The starting design is an 87-residue helical minibinder that rests mainly its fourth helix and the following loop against a Cds6 C-terminal domain-containing protein from Comamonas aquatica. Nothing here has been tested at the bench: all structures and effects on binding are computational predictions.

Target sequence: MVEKADKTEKAKDAPSAHQQAVDAVEKAVLAWAKAWEQQNINAYYAAYSPRFDPQGGTLAAWKQERKDRIVGRDAITVAVRNLKVTLDGDKAAASFQQYYASGSYKATTRKTLRMQREGSQWRIVREETGR

Starting binder sequence: GLSEKELIKLAKEVVEAAAKNRDDKAAIRALSRLLELVKLEQKAYRAFAYYLQKNKSKLSKKVYREVVKGVPDELFNVTEEEVRRMQ

In silico complex, binder last:
Amino acid sequence: MVEKADKTEKAKDAPSAHQQAVDAVEKAVLAWAKAWEQQNINAYYAAYSPRFDPQGGTLAAWKQERKDRIVGRDAITVAVRNLKVTLDGDKAAASFQQYYASGSYKATTRKTLRMQREGSQWRIVREETGR
Amino acid sequence: GLSEKELIKLAKEVVEAAAKNRDDKAAIRALSRLLELVKLEQKAYRAFAYYLQKNKSKLSKKVYREVVKGVPDELFNVTEEEVRRMQ
Repeated sequence: MVEKADKTEKAKDAPSAHQQAVDAVEKAVLAWAKAWEQQNINAYYAAYSPRFDPQGGTLAAWKQERKDRIVGRDAITVAVRNLKVTLDGDKAAASFQQYYASGSYKATTRKTLRMQREGSQWRIVREETGR
Repeated sequence: GLSEKELIKLAKEVVEAAAKNRDDKAAIRALSRLLELVKLEQKAYRAFAYYLQKNKSKLSKKVYREVVKGVPDELFNVTEEEVRRMQ
């Protein structure tokens, strides 16, 4: 009698595949914001795909600049508000109002993170600010 | 007090002067004092971030890293075109 062979796990019968993808994208966006707020540069980089388009310059230069700006500064707040996820197969767009606070500076901006499914994770391939 | 346009011009001048200054402590003091002026005027603050980044390669690493901590990360989203329109 084969007892463990019956555990054909039913990822497709639990939350729908669409809902699972939405939940995963939301979790990835929140982890990205938390890594930034915590000034955890390794967790911050982990949110980005190796295929991330820094929209100018090299990935190495982008990483160095982000480290210079993120690490070793006064406490900041990064919050994700009104998050909307649009899926297209293995691609997603996560659009939200980003609240950022540092000292007395406070700003809300619109951000879209364009994301790609890479194995079991969703990672950022392009970051767009505004509209 | 200085107008917003005057503060934007001052931000450019002080950052460029700091990029030529071999005394890191003096450069940090000058840029930090400028920060206290510009942070109350949103366009001037954004222009300061733009000029700081534009002159990054000319500033010593010590000066840049110390001063950038006083600039909210989100201010570095400004483009050259936006700054030209401020002036």

On the binder's helices, K56, Y64 and R65 face target E65 and D68, V68 lies against target R69, and K69 meets target G72 and R73. Binder loop residues 71 to 76 run across a surface formed by target aromatics (W36, Y100, Y105) and basic residues (R66, R69, R73, K111). Each design below makes substitutions in the baseline, meaning the best binder up to that point.

Design 1 is Y45->F/V71->E. Binder Y45, in helix 3, has no consistent target contact, while loop residue V71 makes a backbone hydrogen bond with target R73. The calculation strongly disfavors the pair and finds no reliable binding pose. A charge at position 71 may disturb the loop, although the two substitutions are not separated.

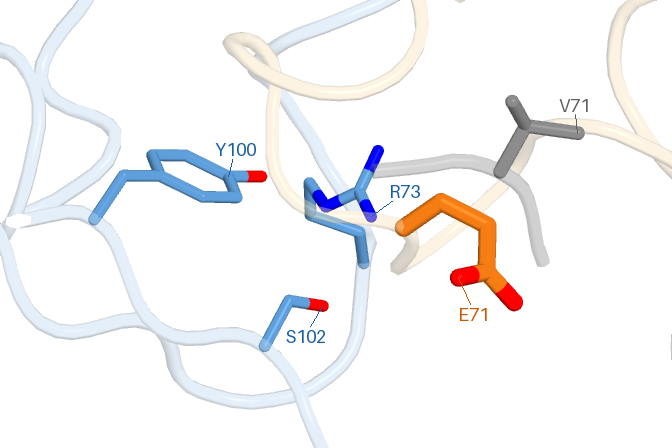
V71->E near target R73, Y100 and S102, with the old side chain in gray, the new one in orange and target residues in blue. In every panel, a dashed line is a polar contact in that particular model; the text follows the consensus of the predictions, so the two can differ.

Design 2 carries Q53->A/V68->I. Q53, in helix 3, grazes target E65 and R69, and V68, in helix 4, rests on target R69. This design is favored and becomes the baseline. I68 reaches target D68 as well as R69, A53 makes no lasting contact, and binder E74 loses its salt bridge to target K111. Isoleucine's extra carbon plausibly improves packing against the target helix, though the alanine may also contribute.

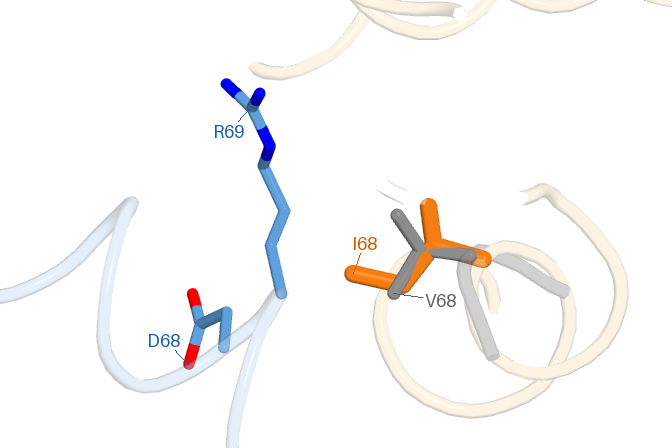
V68->I beside target D68 and R69.

In design 3, Y64->H/D73->F, the original Y64 of helix 4 packs against and hydrogen-bonds to target E65. Loop residue D73 hydrogen-bonds to target W36, forms salt bridges with target R66 and R69, and makes backbone hydrogen bonds with target R69 and Y100. The result is strongly disfavored. No dependable complex emerges, probably in part because a phenyl ring cannot replace a carboxylate held between arginines.

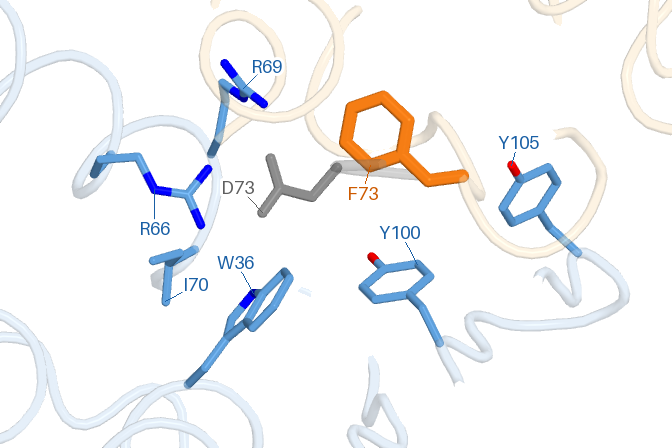
D73->F among target W36, R66, R69 and Y100.

Design 4 introduces R65->Y/E74->Y. R65, in helix 4, forms a salt bridge with target D68, and E74, in the loop, lies against target W36 and Y100 while hydrogen-bonding to target Q98. The combination is strongly disfavored by the calculation, which cannot place the binder with confidence. Loss of the charge pair, crowding in the loop, or both could be responsible.

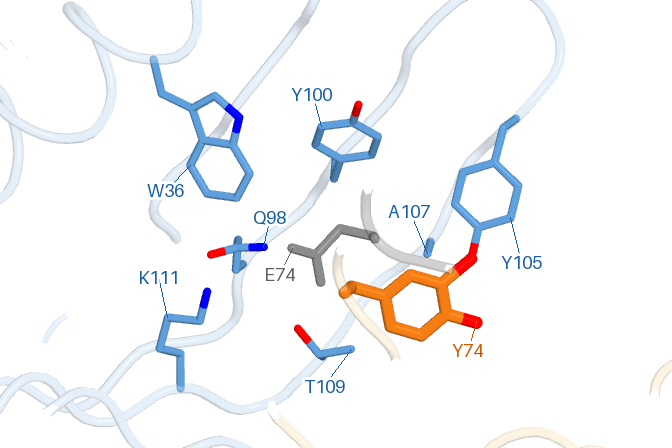
E74->Y with target W36, Q98, Y100 and K111.

Design 5, V71->E/D73->W, alters the loop where V71 has its backbone bond to target R73 and where D73 engages target W36, R66, R69 and Y100. It is heavily disfavored, with no credible pose. The bulky indole seems ill suited to the aspartate's polar site, but V71->E may do harm of its own.

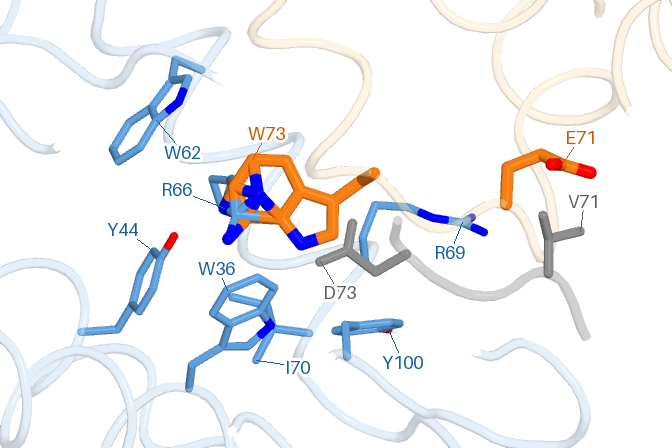
D73->W and V71->E, shown with target W36, R66, R69 and Y100.

Design 6 is D73->N/L75->Y, replacing the same aspartate and a loop leucine that leans on target Y105. The calculation disfavors it. The binder adopts a different pose, in which N73 hydrogen-bonds to target R66 and Y75 to the backbone of target T129. Asparagine keeps the shape of aspartate without its charge, so lost salt bridges may underlie the shift, as may the larger ring at position 75.

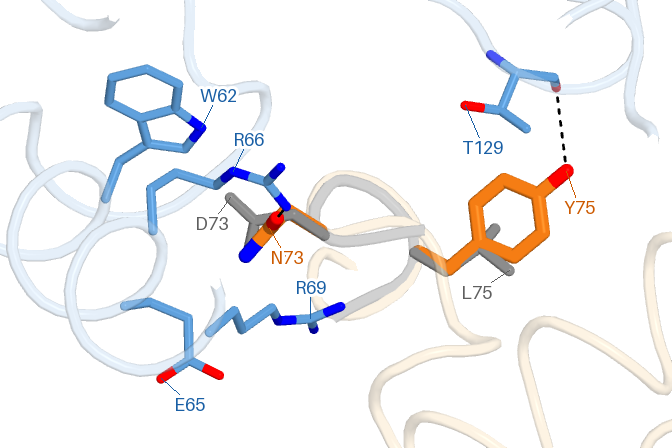
D73->N and L75->Y with target R66, R69 and T129, the earlier binder superposed on the new pose.

Design 7 makes L40->K/Y45->W, in helices 2 and 3 respectively. Neither original residue touches the target consistently. The pair is favored by the calculation, and both substitutions are carried forward. W45 now lies against target Y105, and binder P72 adds contacts with target Y100 and S102. The larger ring probably spans a gap that tyrosine leaves open. K40 has no steady contact, but an indirect contribution is possible.

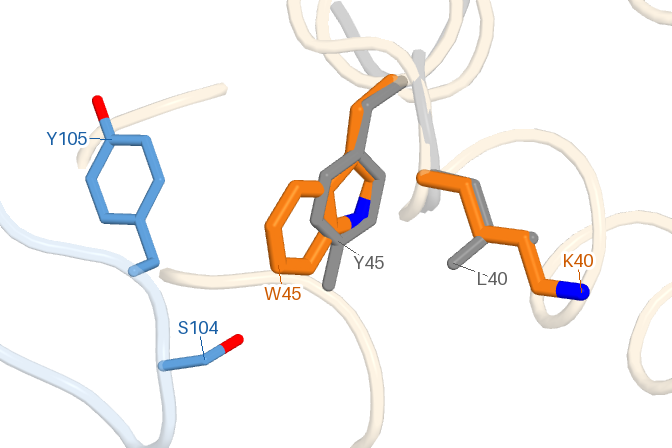
Y45->W and L40->K, shown with target S104 and Y105.

In design 8, I68->P/P72->S, the isoleucine being replaced contacts target D68 and R69, and the loop proline sits against target Y100, S102 and Y105. This design is strongly disfavored and yields no trustworthy pose. Proline tends to break helices, and serine frees a backbone that proline restrains, so either substitution could distort the binding segment.

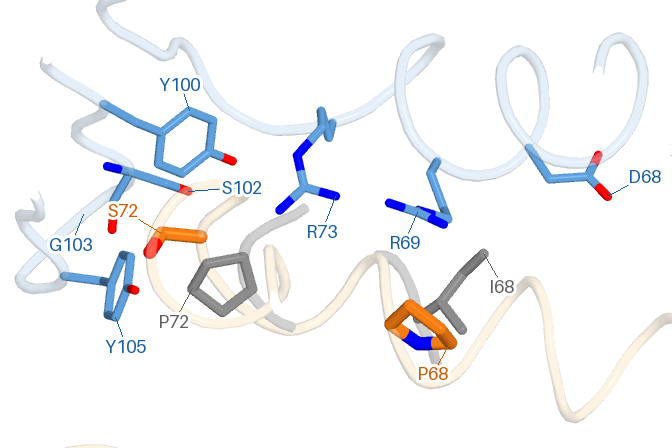
P72->S and I68->P near target D68, R69, Y100 and Y105.

Design 9 combines V71->E/E74->Q. In the baseline, V71 has its backbone bond to target R73, and E74 contacts target W36, Q98 and Y100. The calculation disfavors this by a wide margin, leaving the binding mode unresolved. V71->E has now fared badly with three different partners, which casts suspicion on it without showing whether E74->Q is tolerated.

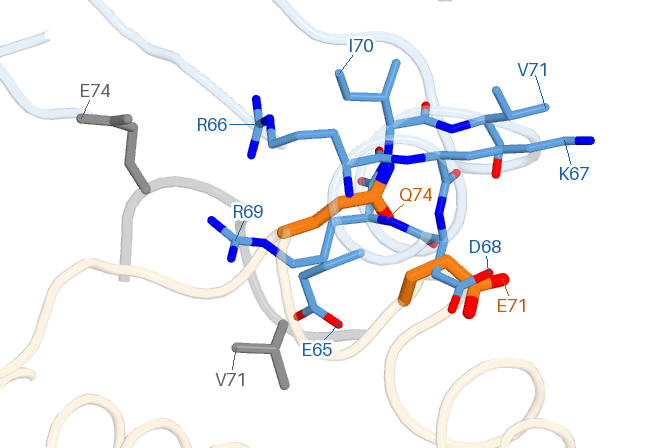
E74->Q and V71->E, shown with target residues E65 through V71.

Design 10, R65->F/P72->K, exchanges the arginine paired with target D68 and the proline lying on target Y100, S102 and Y105. It is strongly disfavored, and no convincing complex is predicted. Phenylalanine cannot keep the salt bridge, and lysine brings a flexible cation to an already basic surface; either may matter.

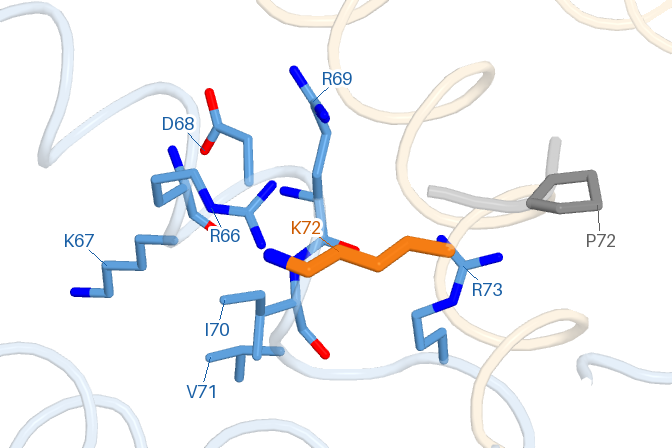
P72->K, shown with target R66, D68, R69 and R73.

Design 11 carries L35->I/L75->A. L35, in helix 2, has no regular target contact, and L75 rests on target Y105. The calculation strongly favors this design, which becomes the baseline. A75 still touches target Y105, binder Q42 and R46 now pack there too, and Q42 hydrogen-bonds to the backbone of target K106. Binder P72 loses contact with target S102. The smaller alanine may let helix 3 close in on the tyrosine, although I35, still off the interface, could help by adjusting the fold.

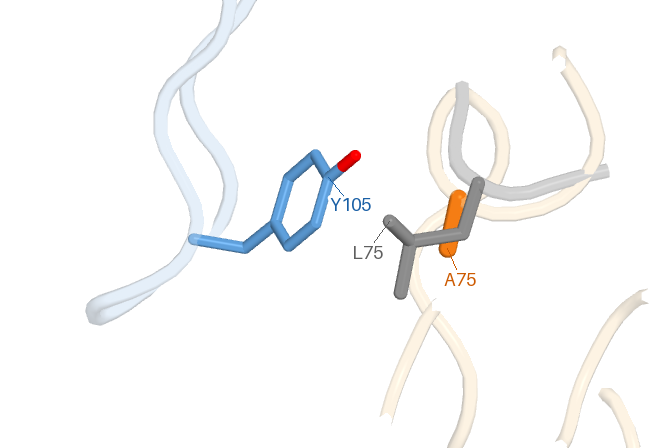
L75->A beside target Y105.

Design 12 is K39->N/E74->Y. K39, in helix 2, only brushes target S104, whereas E74 engages target W36, Q98 and Y100. The outcome is strongly disfavored, with no reliable placement of the binder. Since design 4 shares E74->Y and behaves alike, the tyrosine is the likelier cause, perhaps being too bulky for the glutamate's site.

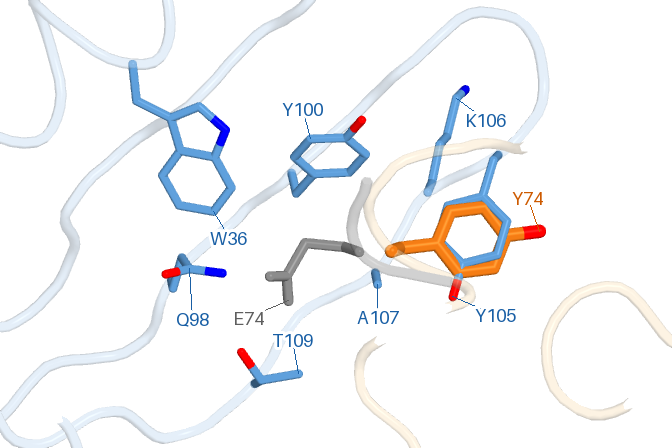
E74->Y among target W36, Q98, Y100 and Y105.

Design 13, K56->H/A75->Y, changes a helix 3 lysine that forms a salt bridge with target E65 and the alanine next to target Y105. It is heavily disfavored by the calculation, which settles on no clear pose. Histidine is mostly neutral and would pair poorly with glutamate, while a large residue at position 75 may obstruct the packing around target Y105.

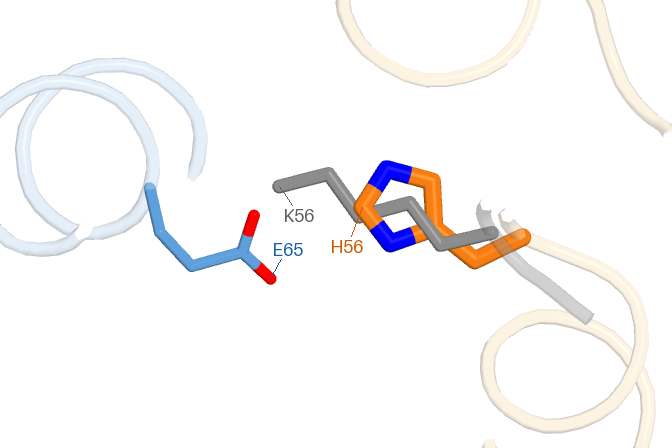
K56->H beside target E65.

Design 14 introduces Q42->M/N77->T. Q42, in helix 3, contacts target Y105 and hydrogen-bonds to the backbone of target K106; loop residue N77 skims target T109 and T129. The pair is disfavored. M42 keeps the packing but not the hydrogen bond, and T77 settles against target T129. Binder R46 gains a hydrogen bond to target Y105, and binder E74 regains its salt bridge with target K111. The lost glutamine bond may outweigh these gains.

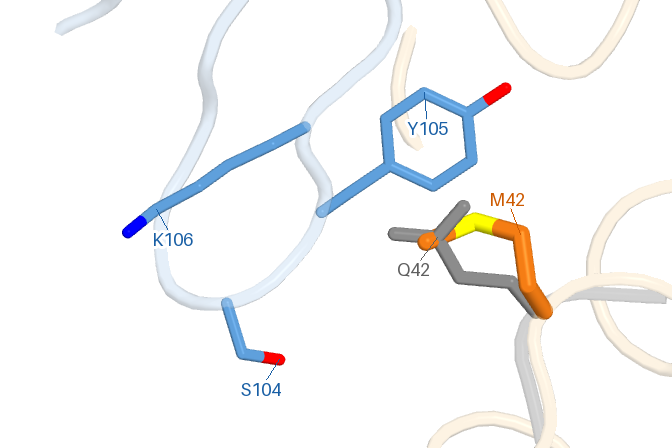
Q42->M with target S104, Y105 and K106.

In design 15, Y64->N/I68->Y, both sites lie in helix 4. Y64 packs and hydrogen-bonds with target E65, and I68 touches target D68 and R69, with a backbone bond to target R73. The calculation disfavors the change. Y68 keeps those contacts and extends to target E65, but N64 disengages and binder R65 loses its hold on target D68. New contacts from binder K56 to target D68 and from binder E82 to target R131 apparently do not compensate.

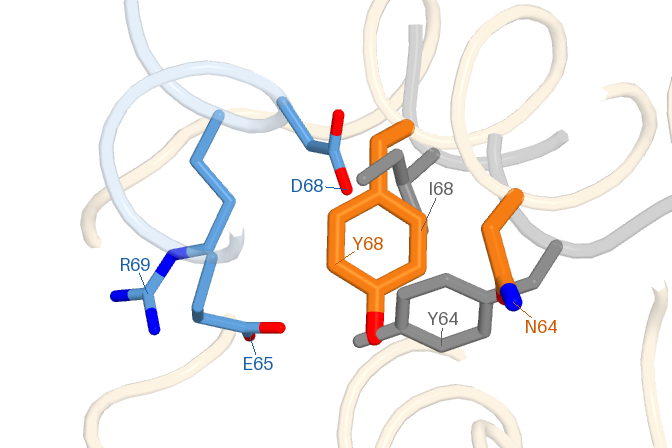
I68->Y and Y64->N with target E65, D68 and R69.

Design 16, I68->E/F76->I, replaces a helix residue and a loop residue that both lie against target R69. It is strongly disfavored. E68 forms salt bridges with target R69 and R73, I76 still touches target R69, and binder E74 pairs with target K111. However, binder Y64 lets go of target E65, and binder R65 no longer packs against target D68. Added charge pairs seem a poor exchange for a closely seated helix 4.

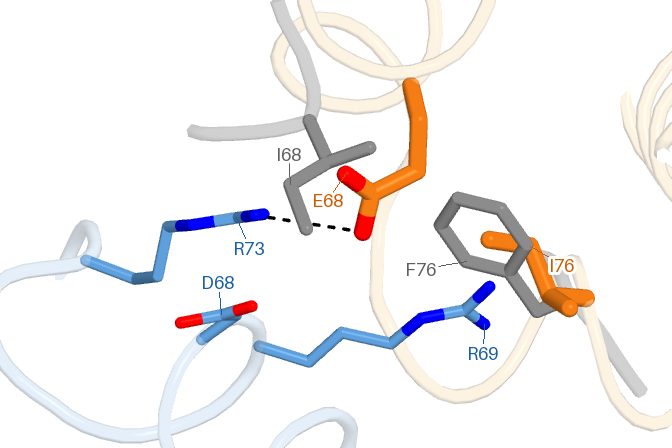
I68->E and F76->I with target D68, R69 and R73.

Design 17 makes F76->W/N77->H in the loop, where F76 leans on target R69 and N77 lightly touches target T109 and T129. The calculation strongly disfavors it. W76 stays on target R69, H77 grazes target T129 and R131, and binder I68 loses its packing with target R69. The indole may displace that arginine, but these modest changes do not explain so large an effect.

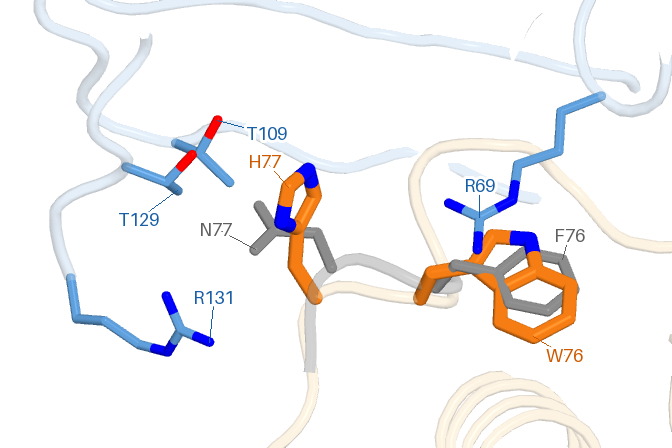
N77->H and F76->W with target R69, T109, T129 and R131.

Design 18 is R65->K/D73->N. R65 pairs with target D68, and D73 bridges target R66 and R69 while bonding to target W36 and Y100. This design is strongly disfavored. K65 preserves its salt bridge. N73 stays in contact with target W36, R69 and Y100 but forms no salt bridges and loses the hydrogen bond to the tryptophan, while binder I68 slips off target R69. The missing negative charge is the most likely cause, in line with design 6.

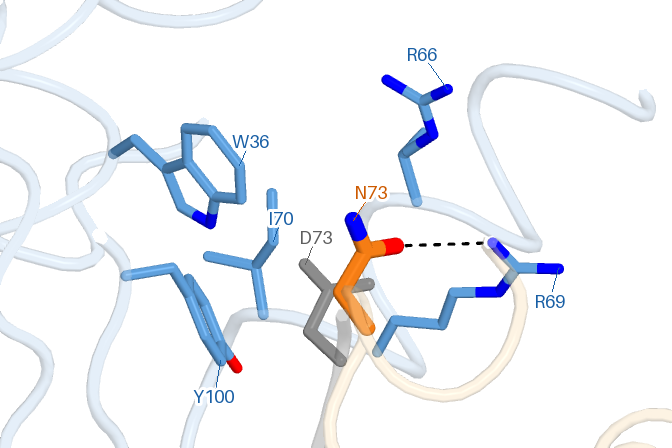
D73->N among target W36, R66, R69 and Y100.

The best binder overall is design 11, which the calculation strongly favors over the start and whose interface is predicted with confidence. It carries L35->I/L40->K/Y45->W/Q53->A/V68->I/L75->A.

Final binder sequence: GLSEKELIKLAKEVVEAAAKNRDDKAAIRALSRLIELVKKEQKAWRAFAYYLAKNKSKLSKKVYREVIKGVPDEAFNVTEEEVRRMQ

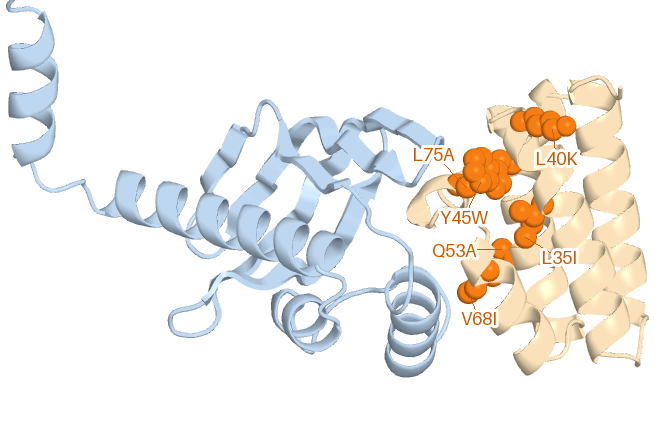
The whole final complex, with the target in pale blue, the binder in pale orange and side chains that differ from the start as orange spheres.

Because substitutions come in pairs, the preferences at single positions are inferences. The predictions favor a binder anchored by an acidic loop, with aspartate at 73 to meet target R66, R69 and W36, and glutamate at 74 against target W36, Q98 and Y100. Around these, they favor keeping valine at 71, proline at 72 and phenylalanine at 76. Target Y105 is best surrounded by a small residue at binder position 75 together with Q42, W45 and R46 of binder helix 3, the glutamine also bonding to the target backbone. Along the target helix, the preferred arrangement is a medium-sized hydrophobic residue such as isoleucine at binder position 68, with binder K56 and Y64 facing target E65 and a positive side chain at binder position 65 facing target D68.

The predictions argue against neutral or aromatic replacements at binder position 73, glutamate at 71, tyrosine at 74 or 75, loss of the proline at 72, and proline, glutamate or tyrosine at 68. They favor close packing around the existing polar anchors over new salt bridges gained at the expense of established contacts.